# Designing an antibody Fv against NrdH-redoxin

Target, NrdH-redoxin from an Acidobacteriota bacterium: MGRLAGGSGLGTARLTVYSTAWCPDCRRAKRVLEDAQAPFEDVNIDQDAQAEAMVLERSGGRRVVPTLRFDDRLWAFNPDPPLLRRLLTARAAGGPTT

Starting Fv: VH: EVKLVESGGGLVQPGGSLRLACATSGFSLSGAFMSWVRQPPGKALEWLGFIFSIEPFETTEYSASVKGRFTISRDNSQSSLYLQMNTLRAEDSATYYCARWDVDDDGDLDYWGQGTLVTVSA VL: DIVMTQSPSSLAVSAGEKVTMNCKSSQSLYLPVLKRYLLAWYQQKPGQSPKLLIYWASNRYSGVPDRFTGSGSGTDFALTISSVQAEDLAVYYCKQGARPTTFGGGTKLEIK

Modelled complex:
């Protein structure tokens, strides 16, 4: 259903991309992040069972890649480039430190 | 056609509260960056804060001058943006504007409402 | 907060003259996610709401006459009006869009 899950606010410290190999949507999302100079941790969920379980839990049982985690506050499930740029802009331009 | 209309201004005593509304049309409020800006009579523009929301996510930012006293919210189903102003002071007297930040297209606050006047006076 | 300093605070010129007004920020306004300087100029005529003139430091907003030119980078920016017209009587504000957003104090332009 929704492409986003989480509470209010957007963290500024850590961005994690949950991905797999041979994932065009993952490459697309990472390109947006790289172009925006947004550092991120890349986690391959085929090689990390704990990460896979976390993606499944947050998505309501779907194995969605890419899944982006903004600290522990916002989860984005395969966001398209316009949405991802809007999230990054909100994080950079108006996000408070908490 | 993008349109913003503020309402809810008026005379209020210090320490009082007031809720302003901004009716929007011509664009989707969901996923938009919306700001409140004020201008005391004869003085410079002062940005107050913004809201960006796309269900269920929402983020706000406030200027130091109003943080803790003012709250920005929105109701996407009614295409409306709100500014709840509490603990009002004389220096809050101003014309209050809502504005849209079109970060993807034109890059800044491209549409403004006409403003609504708030006067805080004993 | 990023401090925006505009100069001069006011000026008066004759119609047809060229004017340049300046805006300086206390730190760089480059925003990598947008690959732009997040600096805008607004015109506010007497009794009216502000209107966007320039975004991303140098891009004219739709419908803005080409006599208005934005320039600058880093921390130093300028708005130039190549041939001032009577309808350009206004206060001009620069604004940075980084965290948190702030406006400059304005430059009042009067036409002699």
């Amino acid at each position: 259903m929704g492409r986003l899950a989480g509470g209010s606010g957007l963290g500024t410290a850590r961005l994690t991309v949950y991905s797999t190999a041979w994932c065009p949507d993952c490459r697309r999302a990472k390109r947006v992040l790289e172009d925006a100079q947004a550092p991120f941790e890349d986690v391959n969920i085929d090689q990390d069972a704990q990460a896979e379980a976390m993606v499944l839990e947050r998505s309501g049982g779907r194995r969605v890649v890419p899944t982006l985690r903004f600290d522990d506050r916002l989860w984005a499930f395969n966001p398209d480039p316009p949405l991802l740029r809007r999230l990054l802009t909100a994080r950079a331009a108006g996000g408070p430190t908490t | 056609e993008v349109k913003l209309v503020e309402s809810g201004g008026g005379l209020v005593q210090p320490g009082g509260s007031l809720r302003l509304a901004c009716a929007t049309s011509g664009f989707s409020l969901s996923g938009a960056f919306m700001s409140w800006v004020r201008q005391p009579p004869g003085k410079a523009l002062e940005w107050l804060g913004f809201i960006f929301s796309i269900e269920p996510f929402e983020t706000t930012e406030y200027s130091a001058s109003v943080k803790g006293r003012f709250t920005i919210s929105r109701d996407n189903s009614q295409s409306s943006l709100y500014l709840q102003m509490n603990t009002l002071r004389a220096e809050d007297s101003a014309t209050y504007y809502c504005a849209r930040w079109d970060v993807d297209d034109d890059g800044d606050l491209d549409y403004w409402g006409q403003g609504t006047l708030v006067t805080v006076s004993a | 907060d990023i401090v925006m300093t505009q100069s001069p605070s006011s000026l008066a010129v004759s119609a047809g003259e060229k004017v340049t007004m300046n805006c300086k920020s206390s730190q760089s306004l480059y925003l990598p996610v947008l690959k732009r300087y997040l600096l805008a100029w607004y015109q506010q005529k007497p009794g009216q709401s502000p209107k966007l003139l320039i975004y991303w430091a140098s891009n004219r907003y739709s419908g803005v006459p080409d006599r208005f030119t934005g320039s600058g980078s880093g921390t130093d920016f300028a708005l130039t009006i190549s041939s001032v017209q009577a309808e350009d009587l206004a206060v001009y504000y620069c604004k940075q869009g980084a965290r948190p957003t702030t406006f400059g104090g304005g430059t009042k332009l009067e036409i002699k």

The site centers on the target helix carrying Arg86, Thr89, Ala90 and Ala93. The heavy chain covers this helix and reaches the target's N-terminal loop, while the light chain meets target Ala36, Gln37, Leu88 and Ala92. Antibody residues are marked heavy or light and numbered sequentially along each chain. Every structure and binding effect here comes from computation, not measurement.

## Light valine 33 to leucine

What does a slightly longer side chain do here?

Predicted affinity falls. Light Val33 rests against target Ala36 and Leu88, whereas the leucine mutant has no reliable pose. The space may suit a compact, branched group.

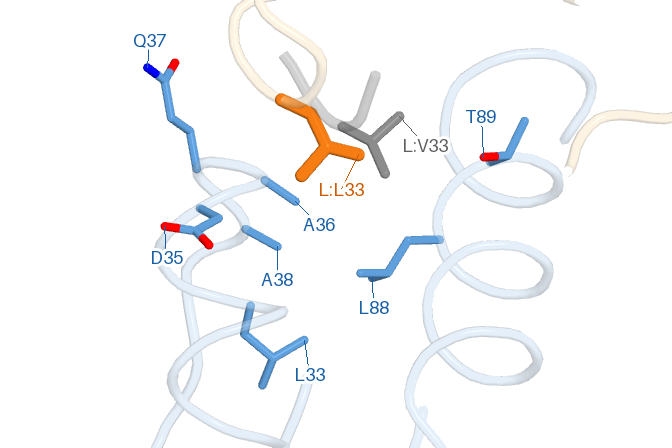
Light valine 33 (gray) to leucine (orange), overlaid on the earlier pose near target Ala36 and Leu88 (blue). These views use one predicted model apiece and draw its polar contacts as dashes; the text goes by what most predictions agree on, which may be fewer bonds.

## Light leucine 34 to asparagine

How does a polar amide compare with leucine?

The replacement is computed to be unfavorable. Light Leu34 only grazes target Thr89, yet the mutant cannot be placed confidently. So faint a contact leaves the result unexplained.

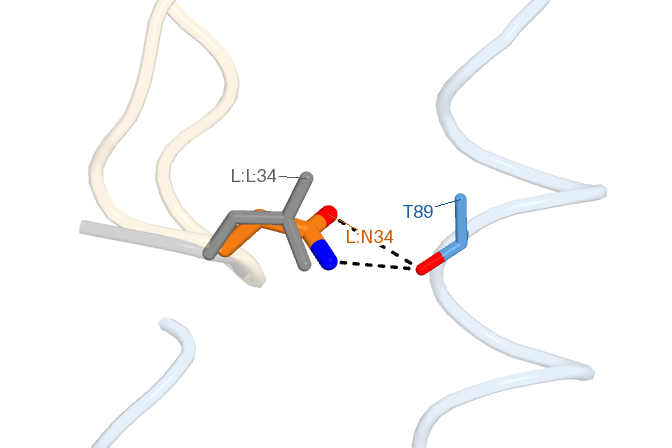
Light leucine 34 to asparagine, beside target Thr89.

## Light valine 33 to alanine

What if this valine shrinks?

The mutant is predicted to bind worse, and its pose is uncertain. Alanine probably cannot fill the space against target Ala36 and Leu88 as valine does.

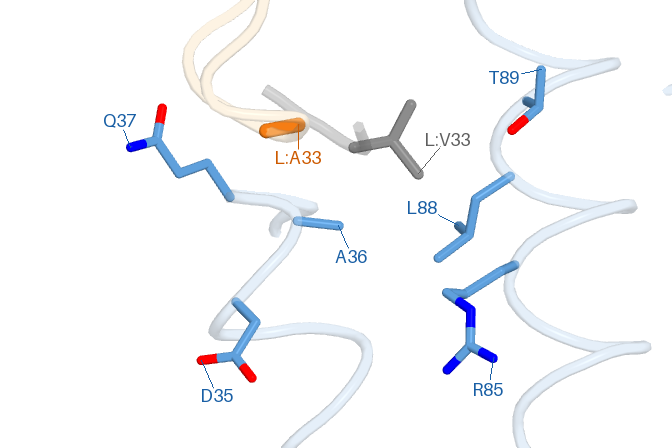
Light valine 33 to alanine, overlaid on the earlier pose near target Ala36 and Leu88.

## Heavy tryptophan 101 to asparagine

What follows when a large ring becomes a small amide?

The calculation disfavors it. Heavy Trp101 lies against target Thr89 and Ala93, and no dependable pose emerges with asparagine. Those small target side chains likely benefit from a broad nonpolar cover.

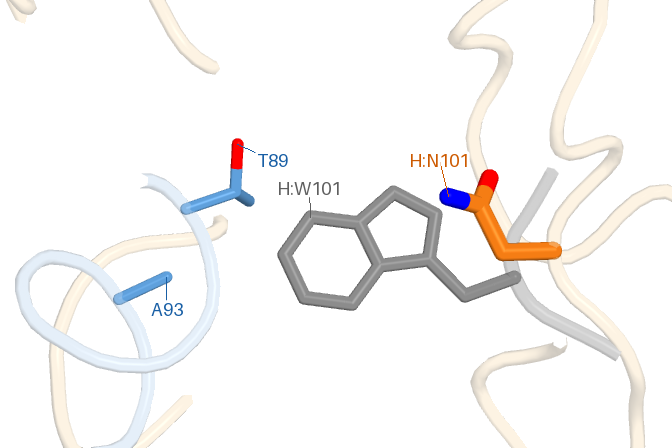
Heavy tryptophan 101 to asparagine, overlaid on the earlier pose near target Thr89 and Ala93.

## Light valine 33 to arginine

How does a positive charge fare here?

Predicted affinity drops, and the mutant's placement is unresolved. A long, charged side chain seems poorly matched to the nonpolar patch that valine touches at target Ala36 and Leu88.

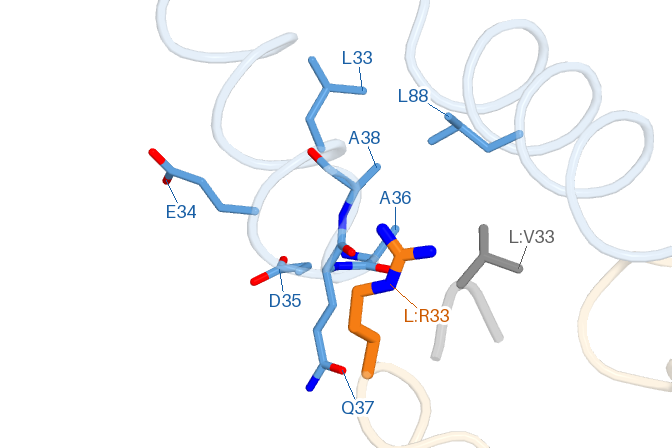
Light valine 33 to arginine, overlaid on the earlier pose near target Asp35, Ala36 and Leu88.

## Light arginine 36 to glutamine and light proline 100 to glycine

What do these replacements do together?

Predicted affinity rises, and this mutant supplants the starting design as the running best. Light position 36 makes no lasting target contact before or after, while light Gly100, unlike the proline, brushes target Ala93. The pose shifts: light Val33 gains target Arg85, and heavy Phe57 leaves target Gly9. Glycine may relax the CDR-L3 loop, but neither replacement can be credited alone.

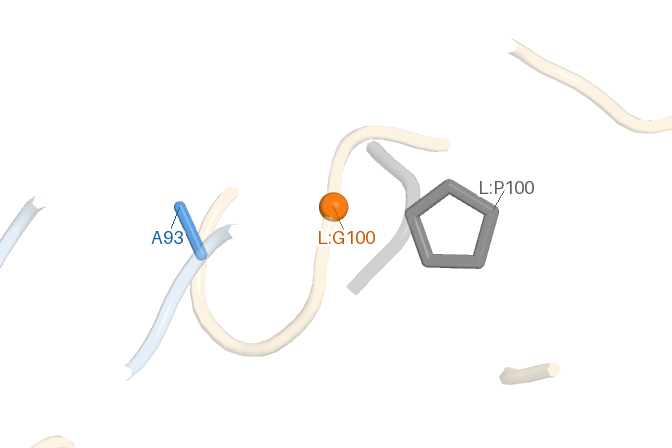
Light proline 100 to glycine, beside target Ala93.

## Heavy valine 103 to glycine

Does removing this side chain matter?

Predicted binding is about the same, so valine stays. A marginal contact with target Thr89 gives way to one with Arg86. That arginine loses its salt bridge to heavy Asp104 but gains a backbone hydrogen bond from heavy Asp102, perhaps an even trade.

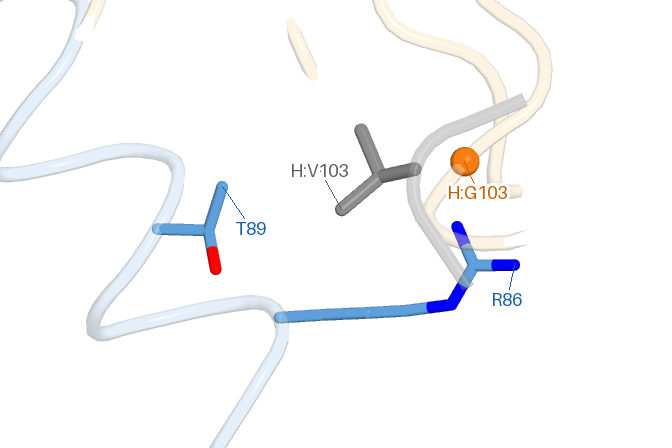
Heavy valine 103 to glycine, near target Arg86 and Thr89.

## Light leucine 34 to phenylalanine

How does an aromatic ring do at this position?

It is disfavored by the calculation. Leucine skims target Thr89, while phenylalanine yields no trustworthy pose. Since asparagine is also disfavored, leucine's particular shape may matter, possibly within its own loop.

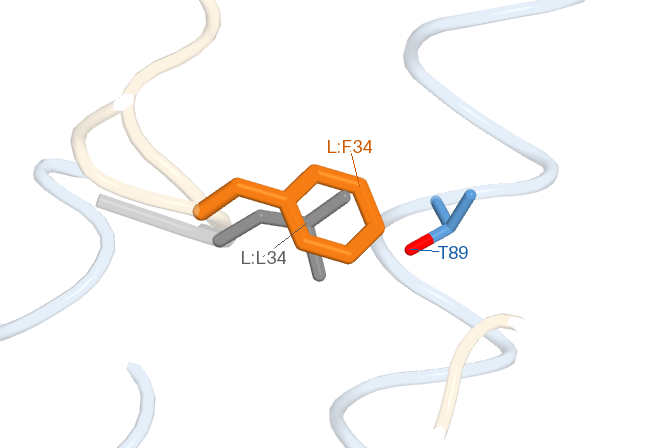
Light leucine 34 to phenylalanine, beside target Thr89.

## Heavy phenylalanine 50 to histidine

What comes of a smaller, more polar ring?

Predicted affinity hardly moves, and the running best stands. Phenylalanine sits against target Ala93, whereas histidine only skims Ala93 and Gly94. New contacts, heavy Phe57 with target Gly9 and light Val33 with target Thr89, may compensate.

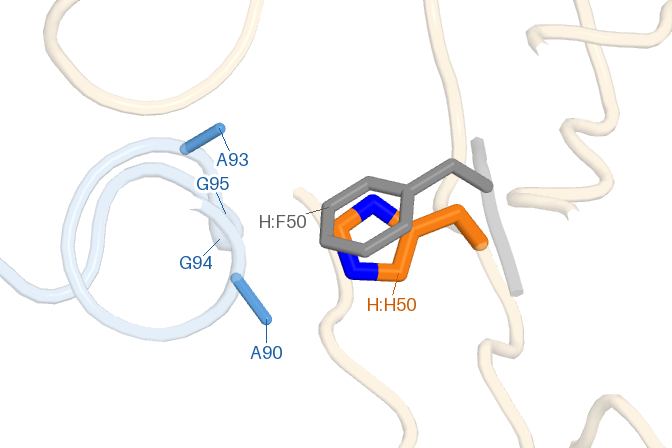
Heavy phenylalanine 50 to histidine, near target Ala93 and Gly94.

## Light glycine 100 to tyrosine

What happens when this glycine gains a ring?

The replacement is computed to be roughly neutral and is not kept. Where glycine brushes target Ala93, tyrosine forms a backbone hydrogen bond with it and covers Ala93 and Gly94. Other contacts appear too, including a salt bridge from heavy Asp102 to target Arg86. Extra contacts evidently need not raise predicted affinity.

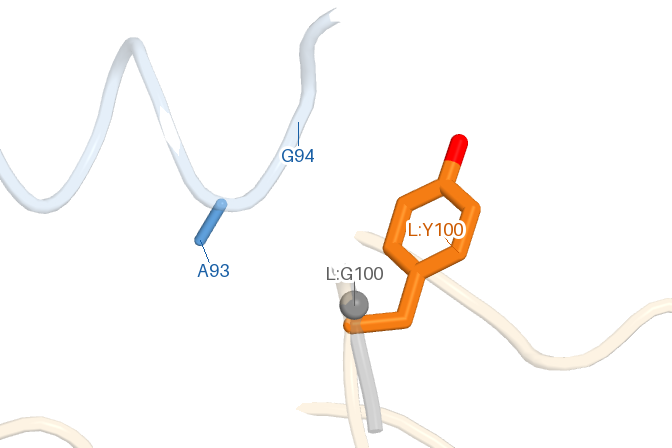
Light glycine 100 to tyrosine, near target Ala93 and Gly94.

## Light leucine 31 to histidine

How does histidine compare with this CDR-L1 leucine?

Predicted affinity falls sharply. Light Leu31 makes only glancing contact with target Ala92, and the mutant finds no convincing pose. That contact hardly explains so large an effect; leucine may also support the loop.

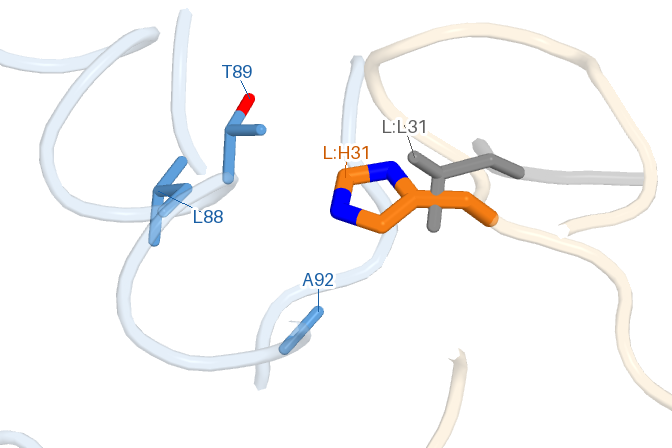
Light leucine 31 to histidine, near target Leu88, Thr89 and Ala92.

## Heavy alanine 32 to leucine

What does added bulk do in CDR-H1?

It is favored by the calculation and joins the running best. Neither side chain steadily touches the target, so the effect is probably indirect. Heavy Asp102 gains a salt bridge to target Arg86, while target Gly9 regains packing from heavy Phe57 and a backbone hydrogen bond with heavy Glu58.

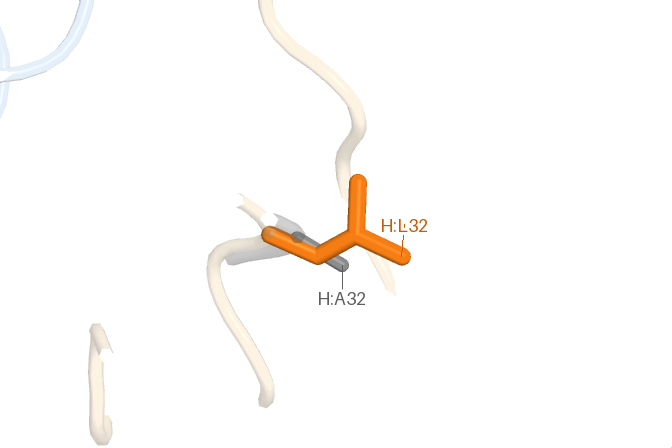
Heavy alanine 32 to leucine, with no target residue close enough to draw.

## Heavy phenylalanine 33 to leucine

What if the neighboring ring becomes a branched chain?

This mutant is predicted to bind better and becomes the running best. Phenylalanine touches target Thr89 and Ala90, and leucine keeps only Ala90. In the shifted pose, heavy Phe50 gains target Ala90 and Gly94, and heavy Glu61 reaches target Gly9, although heavy Pro56 and Phe57 lose some N-terminal contacts. The smaller side chain may let the helix settle differently.

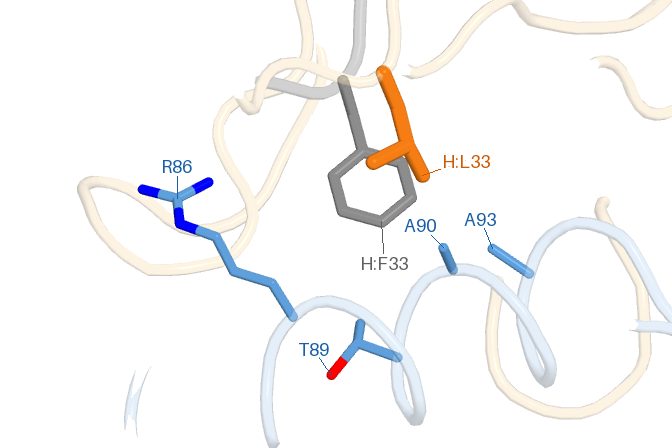
Heavy phenylalanine 33 to leucine, near target Thr89 and Ala90.

## Light alanine 98 to leucine

How does a larger nonpolar group fare in CDR-L3?

It is computed to be unfavorable. Alanine grazes target Ala92, and leucine adds only a faint touch on Ala93. The pose moves, taking heavy Leu33 off target Ala90 and heavy Phe50 off target Ala90 and Ala93. Gains at target Gly9, Leu10 and Thr89 apparently do not make up for this.

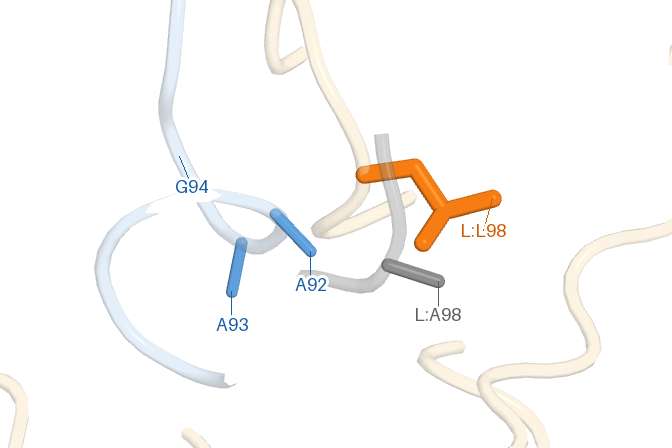
Light alanine 98 to leucine, near target Ala92 and Ala93.

## Light glycine 100 to leucine

What does leucine do in place of this glycine?

The mutant is predicted to bind far worse. In the running best, light Gly100 now shares a backbone hydrogen bond with target Ala92. Leucine bonds to target Ala93 instead and leans on Gly94, while the pose shifts and heavy Leu33 and Phe50 lose target Ala90. Tyrosine is neutral in an earlier design, so the cost probably depends on the surrounding interface and not on bulk alone.

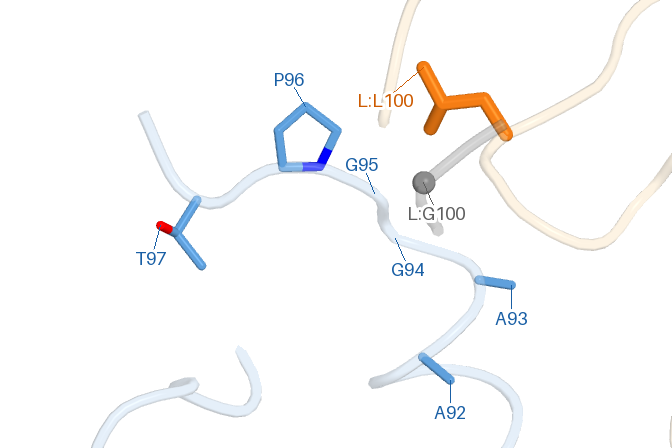
Light glycine 100 to leucine, near target Ala92, Ala93 and Gly94.

## Heavy proline 56 to glycine

What follows from a more flexible CDR-H2?

Predicted affinity rises, and the replacement enters the running best. Proline just reaches target Leu4, and glycine has no persistent contact. However, heavy Phe50 and Phe52 now meet target Leu10, and heavy Glu55 forms a salt bridge with target Arg3. The freer loop plausibly permits these gains, which seem to outweigh losses such as heavy Phe50's contact with target Ala90.

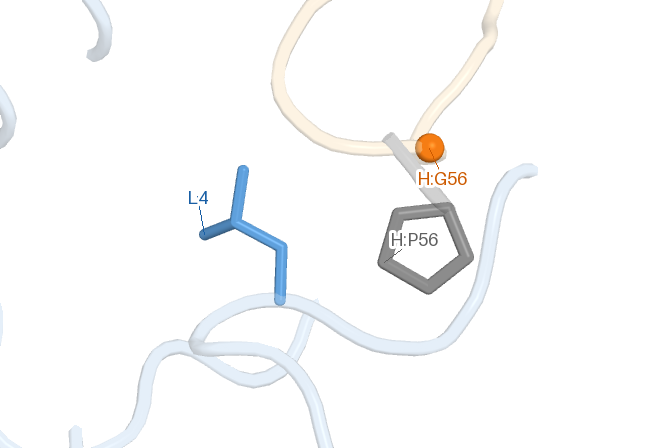
Heavy proline 56 to glycine, beside target Leu4.

## Heavy leucine 33 to alanine and light threonine 102 to histidine

How does this pair, one in each chain, fare?

The calculation disfavors it. Alanine gives up leucine's packing against target Ala90, and histidine loses threonine's slight touch on target Thr97. Heavy Phe50 and Phe52 also lose target Leu10 and Leu87 respectively, despite new helix contacts elsewhere. Alanine may be too short, but the two effects cannot be separated.

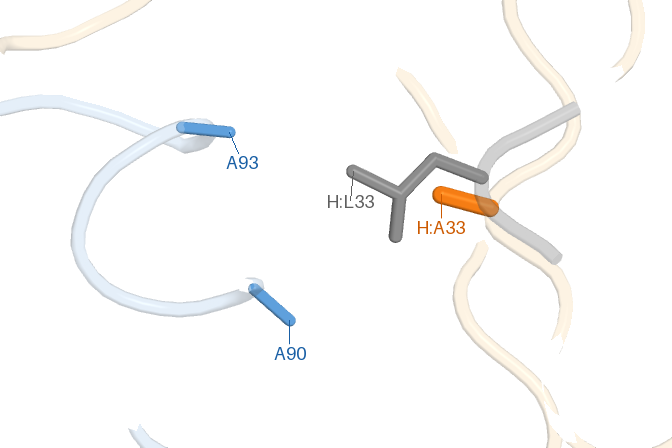
Heavy leucine 33 to alanine, near target Ala90 and Ala93.

## Heavy glutamate 55 to tyrosine and light glycine 100 to histidine

What happens with rings at both positions?

Predicted affinity falls steeply. Tyrosine trades the salt bridge with target Arg3 for contact with target Leu83, and histidine moves the backbone hydrogen bond from target Ala92 to Ala93. Heavy Phe50 and Phe52 both release target Leu10. Either replacement, or both, could be responsible.

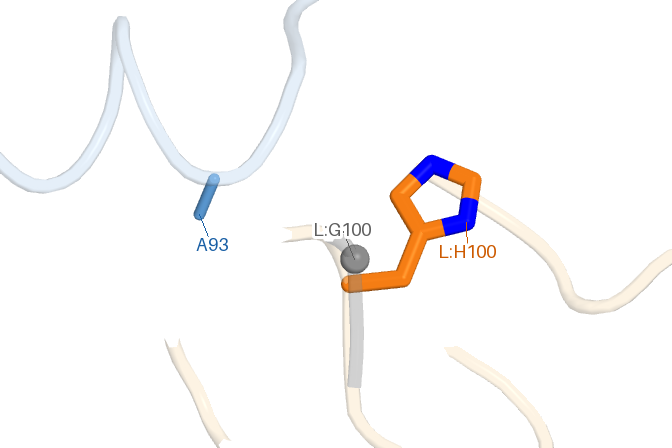
Light glycine 100 to histidine beside target Ala93, with the earlier binder overlaid on the new pose.

## What does this target want from a binder?

The overall best design: VH: EVKLVESGGGLVQPGGSLRLACATSGFSLSGLLMSWVRQPPGKALEWLGFIFSIEGFETTEYSASVKGRFTISRDNSQSSLYLQMNTLRAEDSATYYCARWDVDDDGDLDYWGQGTLVTVSA VL: DIVMTQSPSSLAVSAGEKVTMNCKSSQSLYLPVLKQYLLAWYQQKPGQSPKLLIYWASNRYSGVPDRFTGSGSGTDFALTISSVQAEDLAVYYCKQGARGTTFGGGTKLEIK

It carries light arginine 36 to glutamine, light proline 100 to glycine, heavy alanine 32 to leucine, heavy phenylalanine 33 to leucine and heavy proline 56 to glycine. It is predicted to bind far better than the start, with a confidently modelled interface.

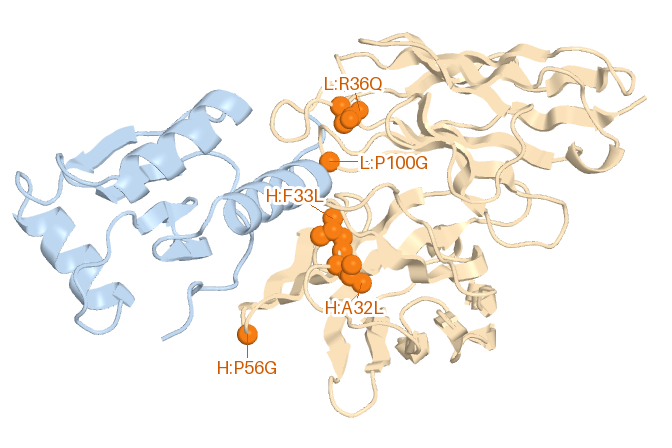
The final complex, with the target pale blue, the binder pale orange and the changed side chains as orange spheres.

The predictions favor nonpolar cover along the target helix: heavy Leu33 on target Ala90, heavy Trp101 on target Ala93, and compact light Val33 against target Ala36 and Leu88, with light Leu31 and Leu34 on target Thr89. Aromatic heavy Phe50 and Phe52 link the helix to target Leu10, and heavy Phe57 lies along the N-terminal loop. Acidic side chains meet the arginines, with heavy Asp102 and Asp104 at target Arg86 and heavy Glu55 at target Arg3.

The calculation also favors residues that probably act through loop shape: leucine at heavy 32, glycine at heavy 56 and, in the final setting, glycine at light 100, bonded to the backbone of target Ala92. It argues against resizing or charging light Val33, putting polar groups in place of light Leu31, light Leu34 or heavy Trp101, and adding bulk at light 34, light 98 or, in the later pose, light 100.